# Nanobody mutations against a SiaC family protein

The target was a SiaC family regulatory phosphoprotein domain-containing protein from Bacteroidota.

Target sequence, possibly a single domain: MNPIKIEGTEDTPAVCLDKTIGVFEVSGRSLPEDAAGFYAPILKWLENYAADPNPKTEFTIKLEYFNTASSKLLLDLLTRLEKISNAKILWYSYEDDEDMQEAGQEFSELVEVPFELKNF

Starting nanobody, numbered sequentially along the chain: QVQLQESGGGLVQPGGSLRLSCAASGFIFRKNPMYWVRQAPEKGLEWVSTIRPLLLFTYYKDSVKGRFTVSRDNAKNTLYLQMNSLKPEDAAQYYCAKNKSEHPKGRRPDVENIYRGQGTQVTVSS

Co-folded model of the target and the binder:
């Protein structure tokens, strides 16, 4: 399957989804004007990946900020990982960013995938 | 010393509305998921609704979706349940609840592992 590689902007995250090299990463800032449109190809990619996943999937979230619309799409994205065997989520936040740390904890309580809460 | 005080129950006709309130103290309200549960006569506790603390995601029992709305006011440490289009099967003692676990998993509480208040009675009669 073809990888997704999206360059980030000040308002949209960088995305790298590559089954062959085993990289699954969303990074930067998520304030897209059309959150559903931005995340739609990512959600579709994950749906196709879940049909024949790698033996191990480490999905990395390195978001410095995200808005309310993005939080709903992030929940959808992370929930799609529930059906992938041997998946885990690596949630990055700065040590002094209590809000992002709490957001990671919140998702970890809602999504049935192991989370590792890490620092940048 | 978790304290939860429900209010706002009463008698309404089918199709009517009520708004329940819950005053909370003794824990950091804004950091905790909060729940509504209910108990009809001769039935166990039944989960009704959840509201998450930070991102404010809400979840509902299927039979109340579209009729009930859960909300919270973190500045007042208060949980609310707006109940519209009430049906006879909604009649129950309603409880505001907090999970005893500090980081509860899932969208619903373990109803055997909660703090709850005294409850408030909702009666729906023709």

All structures and outcomes here were computed, and none was tested experimentally.

1. K105R+G106A changed the binder's CDR3, where K105 and G106 hydrogen-bonded to the backbone of target S108 and E109, respectively. Predicted affinity was lower than for the starting design, which remained the reference. The mutant could not be placed reliably on the target. Alanine may have strained a backbone shape suited to glycine, although either mutation could have been responsible.

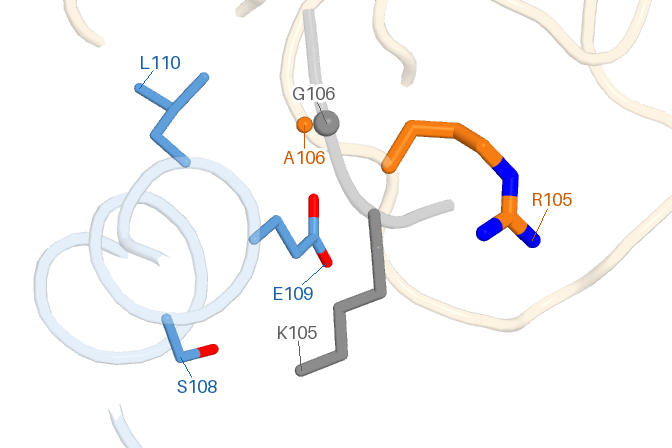
K105R+G106A overlaid on the reference pose near target S108, E109 and L110, with old side chains gray, new ones orange and target residues blue. Each close-up shows one of several predicted models, with close polar atoms joined by dashes; some don't hold up in repeat predictions, and the text doesn't count them.

2. R52Y+F57L altered CDR2. Binder R52 lay against target E106 and L110 and formed salt bridges with E106 and E109, while binder F57 nestled among target S71, K72, L75, F107 and L110. The mutant was predicted to bind more weakly. Its contacts were uncertain, but leucine may have filled the largely hydrophobic patch less fully than phenylalanine.

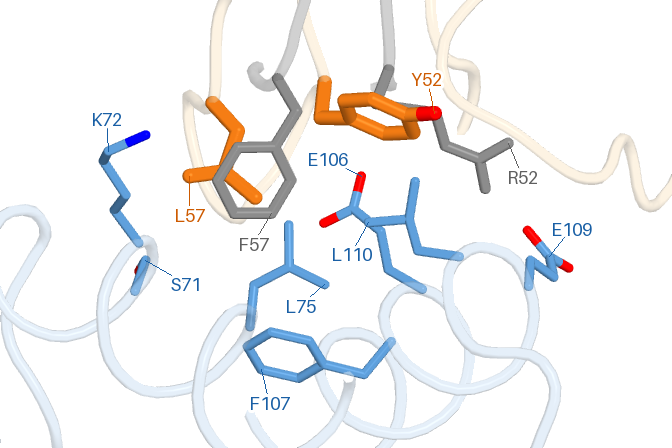
R52Y+F57L with target L75, E106, F107, E109 and L110.

3. F57R+Y59I replaced the binder's ring in that patch and the nearby tyrosine, which rested on target L110. Predicted affinity was far lower. No dependable pose emerged. Arginine plausibly suited neither the hydrophobic surface nor the positive charge of target K72, though losing the tyrosine could also have mattered.

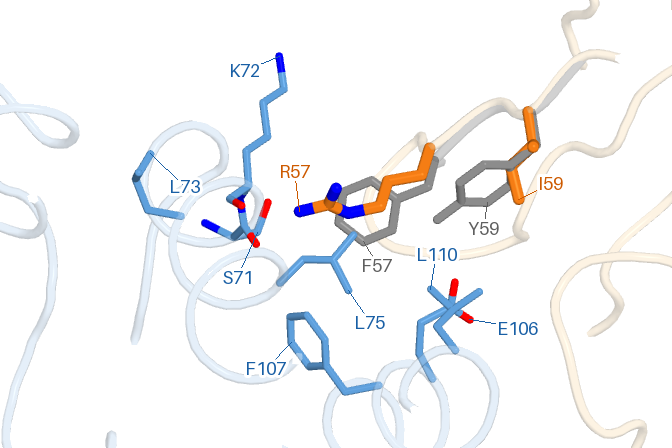
F57R+Y59I overlaid on the reference pose near target K72, L75, F107 and L110.

4. L55Q+R107P changed binder L55, which touched target S71, E106 and F107, and binder R107, which only grazed target L110. Weaker binding was predicted. The new contacts could not be established, but a polar amide may have been a poor substitute for leucine beside target F107.

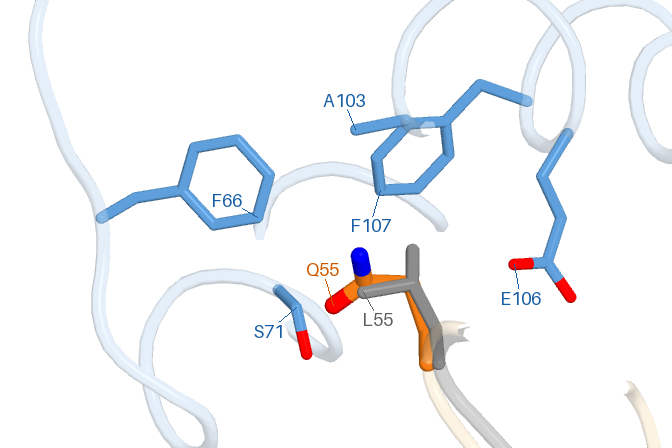
L55Q with target F66, S71, A103, E106 and F107.

5. L55R+Y59V put a charge in place of the same leucine and shortened the binder side chain on target L110. This mutant had lower predicted affinity. Its position on the target was unclear; both mutations could have cost nonpolar packing.

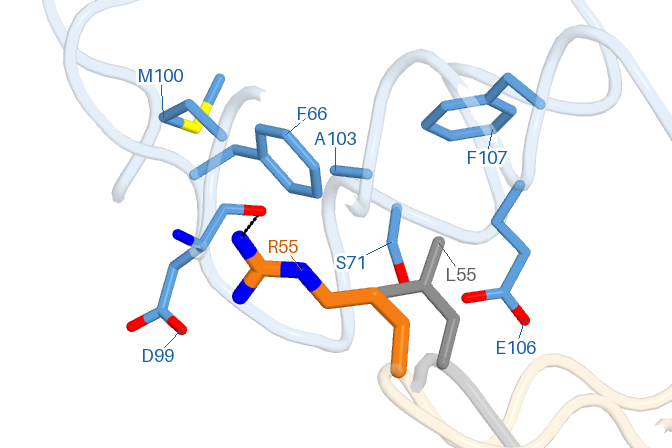
L55R with target F66, D99, A103, E106 and F107.

6. R52I+L54F replaced the binder's salt-bridging arginine and enlarged its L54, which sat against target E102 and A103. The pair was predicted to bind far more weakly. With no trustworthy pose, one tentative reading was that added hydrophobic bulk suited this acidic stretch of helix poorly.

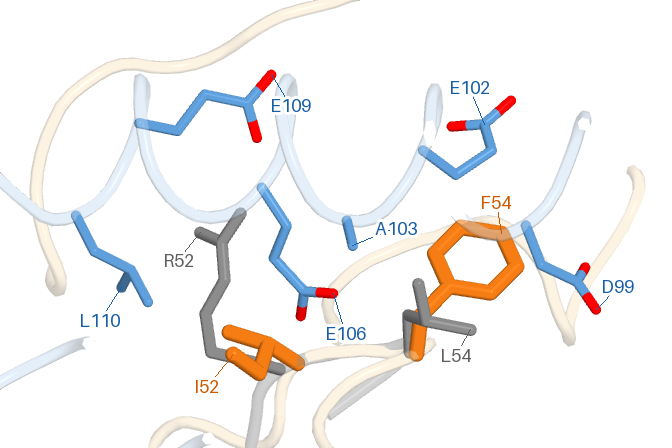
R52I+L54F with target D99, E102, A103, E106 and E109.

7. R52D+F57Y reversed the binder's charge beside target E106 and E109 and added a hydroxyl to the ring contacting target L75 and F107. Predicted affinity fell sharply. The binding geometry was unresolved. Repulsion between carboxylates and the cost of burying a hydroxyl were both plausible causes.

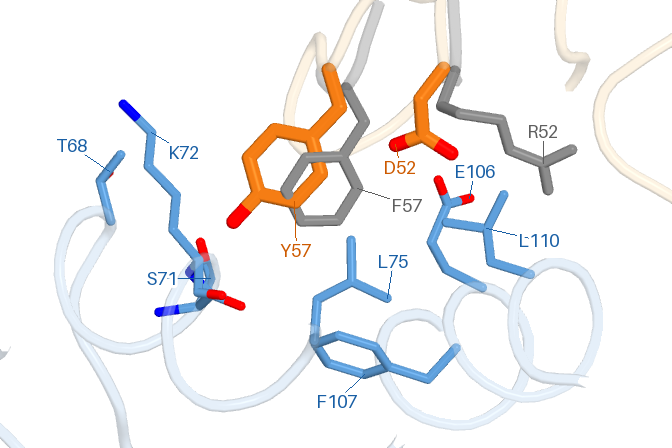
R52D+F57Y overlaid on the reference pose near target K72, L75, E106 and F107.

8. R52Q+L54K removed the binder's charge beside target E106 and E109 and introduced one where leucine had touched target E102 and A103. The mutant was predicted to bind far more tightly and became the reference. Binder Q52 still packed against target E106 and L110, without the salt bridges. Binder K54 reached target D99 in a salt bridge and made a backbone hydrogen bond to target E106, which binder P53 now also touched. Positive charge seemed better placed at position 54, although neither mutation was tested alone.

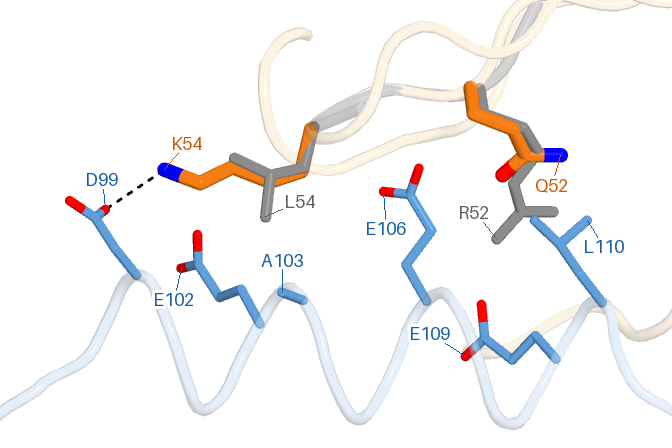
R52Q+L54K with target D99, E102, E106, E109 and L110.

9. P53R+L55V changed binder P53, which leaned on target E106, and binder L55, which now contacted target F66, E106 and F107 and made a backbone hydrogen bond to E106. Predicted affinity was far below that of the new reference. No reliable arrangement was found. The shorter, beta-branched valine may have fallen short of the target's aromatic rings, and losing proline may have loosened the loop.

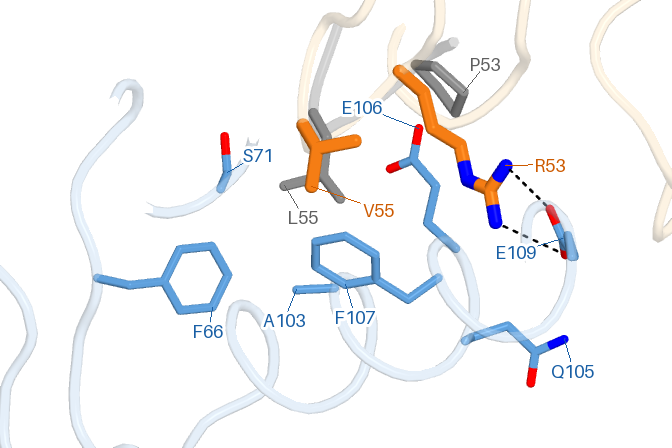
P53R+L55V with target F66, E106, F107 and E109.

10. R30N+Q52H altered binder R30 in CDR1, which just brushed target E102, and binder Q52, which lay on target E106 and L110. The mutant was predicted to bind more weakly. In the binder, N30 made no lasting contact, H52 kept glutamine's partners, L55 gained target A103 and P53 lost target E106. These small shifts did not explain the decline.

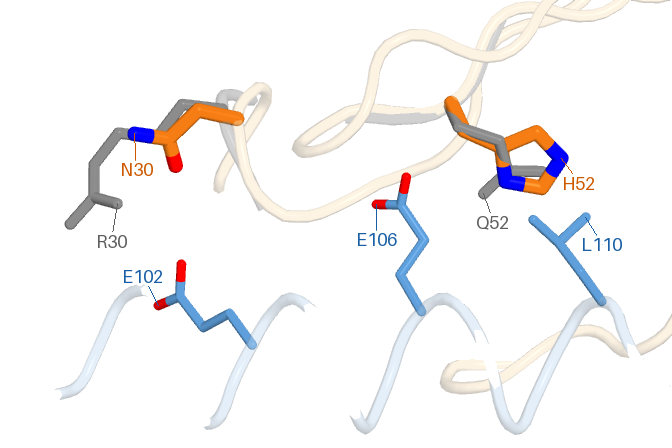
R30N+Q52H with target E102, E106 and L110.

11. Q52Y+K54A enlarged the binder residue on target E106 and L110 and truncated the lysine paired with target D99. Predicted affinity was much lower. Binder Y52 retained the packing and A54 the backbone hydrogen bond, but the contact with target D99 disappeared. Binder H103 gained a hydrogen bond to target Q105, while binder P53 left target E106. The missing salt bridge was the likeliest cause, though it was not isolated.

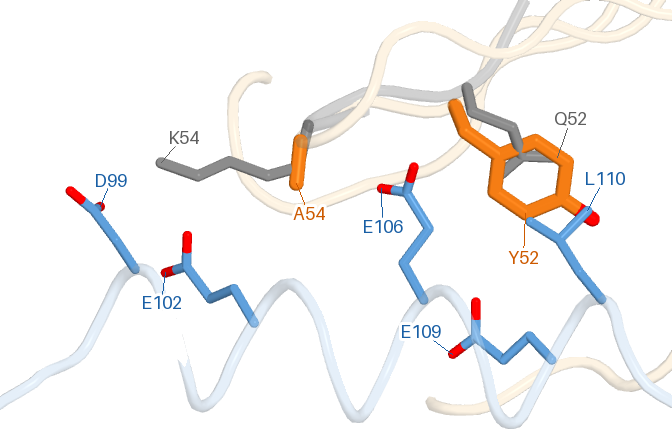
Q52Y+K54A with target D99, E102, E106 and L110.

12. Q52E+K54F made the binder's glutamine beside target E106 acidic and exchanged its lysine at target D99 for an uncharged ring. Far weaker binding was predicted. The complex was too uncertain to assign contacts, but both mutations made the binder more negative opposite an acidic surface, which was probably unfavorable.

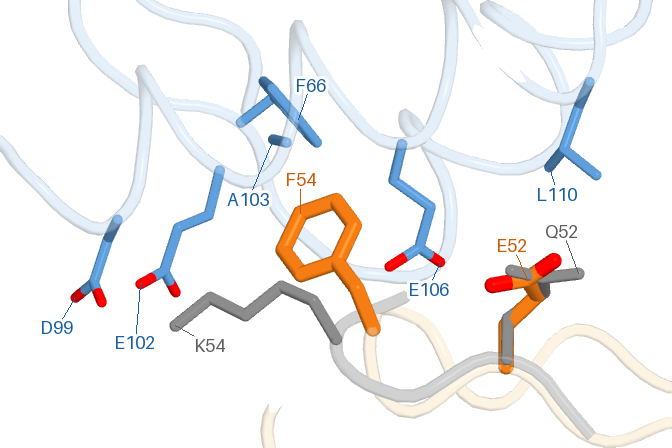
Q52E+K54F overlaid on the reference pose near target D99, E102, E106 and L110.

13. P53R+K54Y replaced the binder's proline on target E106 and its lysine at target D99. Predicted affinity was lower. Binder R53 formed salt bridges with target E102 and E109, and binder Y54 hydrogen-bonded to target D99 while lying along D99, E102 and A103. Both made backbone hydrogen bonds to target E106, which packed against binder R53 but no longer against Q52. The added contacts left the loss unexplained; perhaps they could not replace proline's rigidity and lysine's charge pairing.

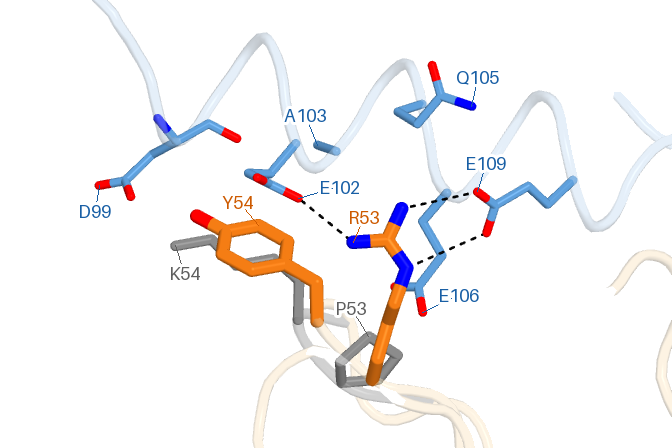
P53R+K54Y with target D99, E102, A103, E106 and E109.

14. P53N+L55V changed the same proline and shortened the binder's leucine against target F66, E106 and F107. This pair was predicted to bind much more weakly. It could not be positioned with any certainty. Mutant 9 shared both L55V and the large loss, suggesting that leucine's reach mattered, but it also lacked the proline.

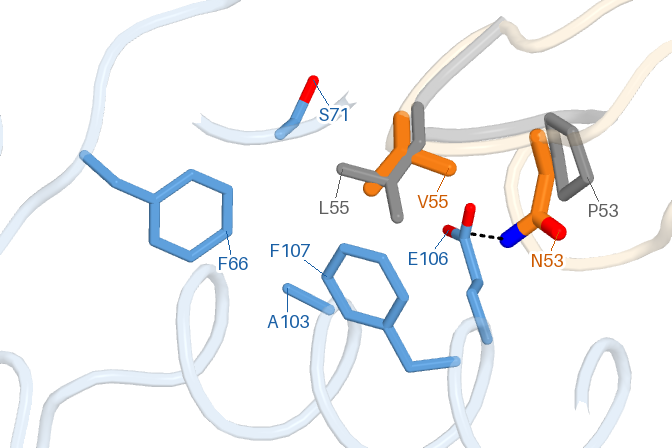
P53N+L55V with target F66, A103, E106 and F107.

15. Q52Y+R107P changed binder Q52, on target E106 and L110, and binder R107, which had no persistent target contact. Predicted affinity was higher, and the mutant became the reference. Binder Y52 kept the same partners, while P107 made no regular contact. Binder K54 added packing and a salt bridge with target E102, binder L55 gained target A103, and binder P53 lost target E106. Tyrosine may have reseated CDR2, or proline may have stiffened CDR3. Each had appeared in unsuccessful pairs, so their effects seemed to depend on the residues around them.

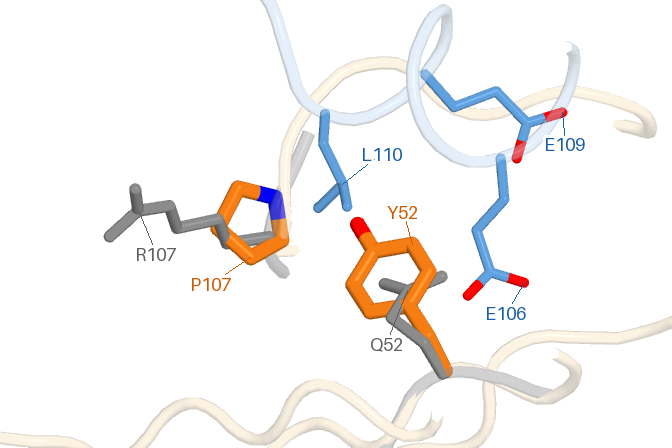
Q52Y+R107P with target E106, E109 and L110.

Mutant 15 was the best design overall. It carried R52Y+L54K+R107P relative to the start and was predicted to bind far more tightly, with a well-defined modelled interface.

Final sequence: QVQLQESGGGLVQPGGSLRLSCAASGFIFRKNPMYWVRQAPEKGLEWVSTIYPKLLFTYYKDSVKGRFTVSRDNAKNTLYLQMNSLKPEDAAQYYCAKNKSEHPKGPRPDVENIYRGQGTQVTVSS

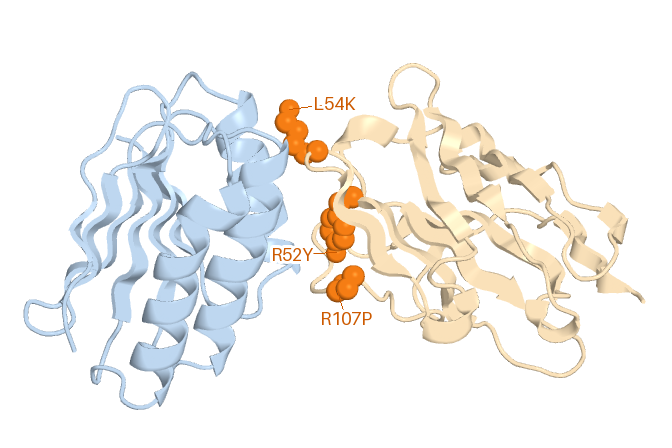
The final complex, with the target pale blue, the binder pale orange and the side chains of R52Y+L54K+R107P as orange spheres.

The predictions favored a CDR2 matched to both the acidic and the hydrophobic parts of the target's helical surface. At binder position 54 they favored lysine, which reached target D99 and E102. Nonpolar packing came from binder L55 against target F66, A103, E106 and F107, binder F57 in the patch around target L75, F107 and L110, and binder Y59 on target L110. With K54 present, binder position 52 needed no charge: tyrosine or glutamine covered target E106 and L110. In CDR3, H103, K105 and G106 supplied hydrogen bonds to target E109 and the backbone of target S108 and V111.

The predictions disfavored mutants with an acid at binder position 52, a replacement for P53 or K54, a polar or shorter side chain at 55, or changes to F57, Y59 or the K105 and G106 pair. Because every mutant carried two mutations, these preferences for individual positions remained inferences.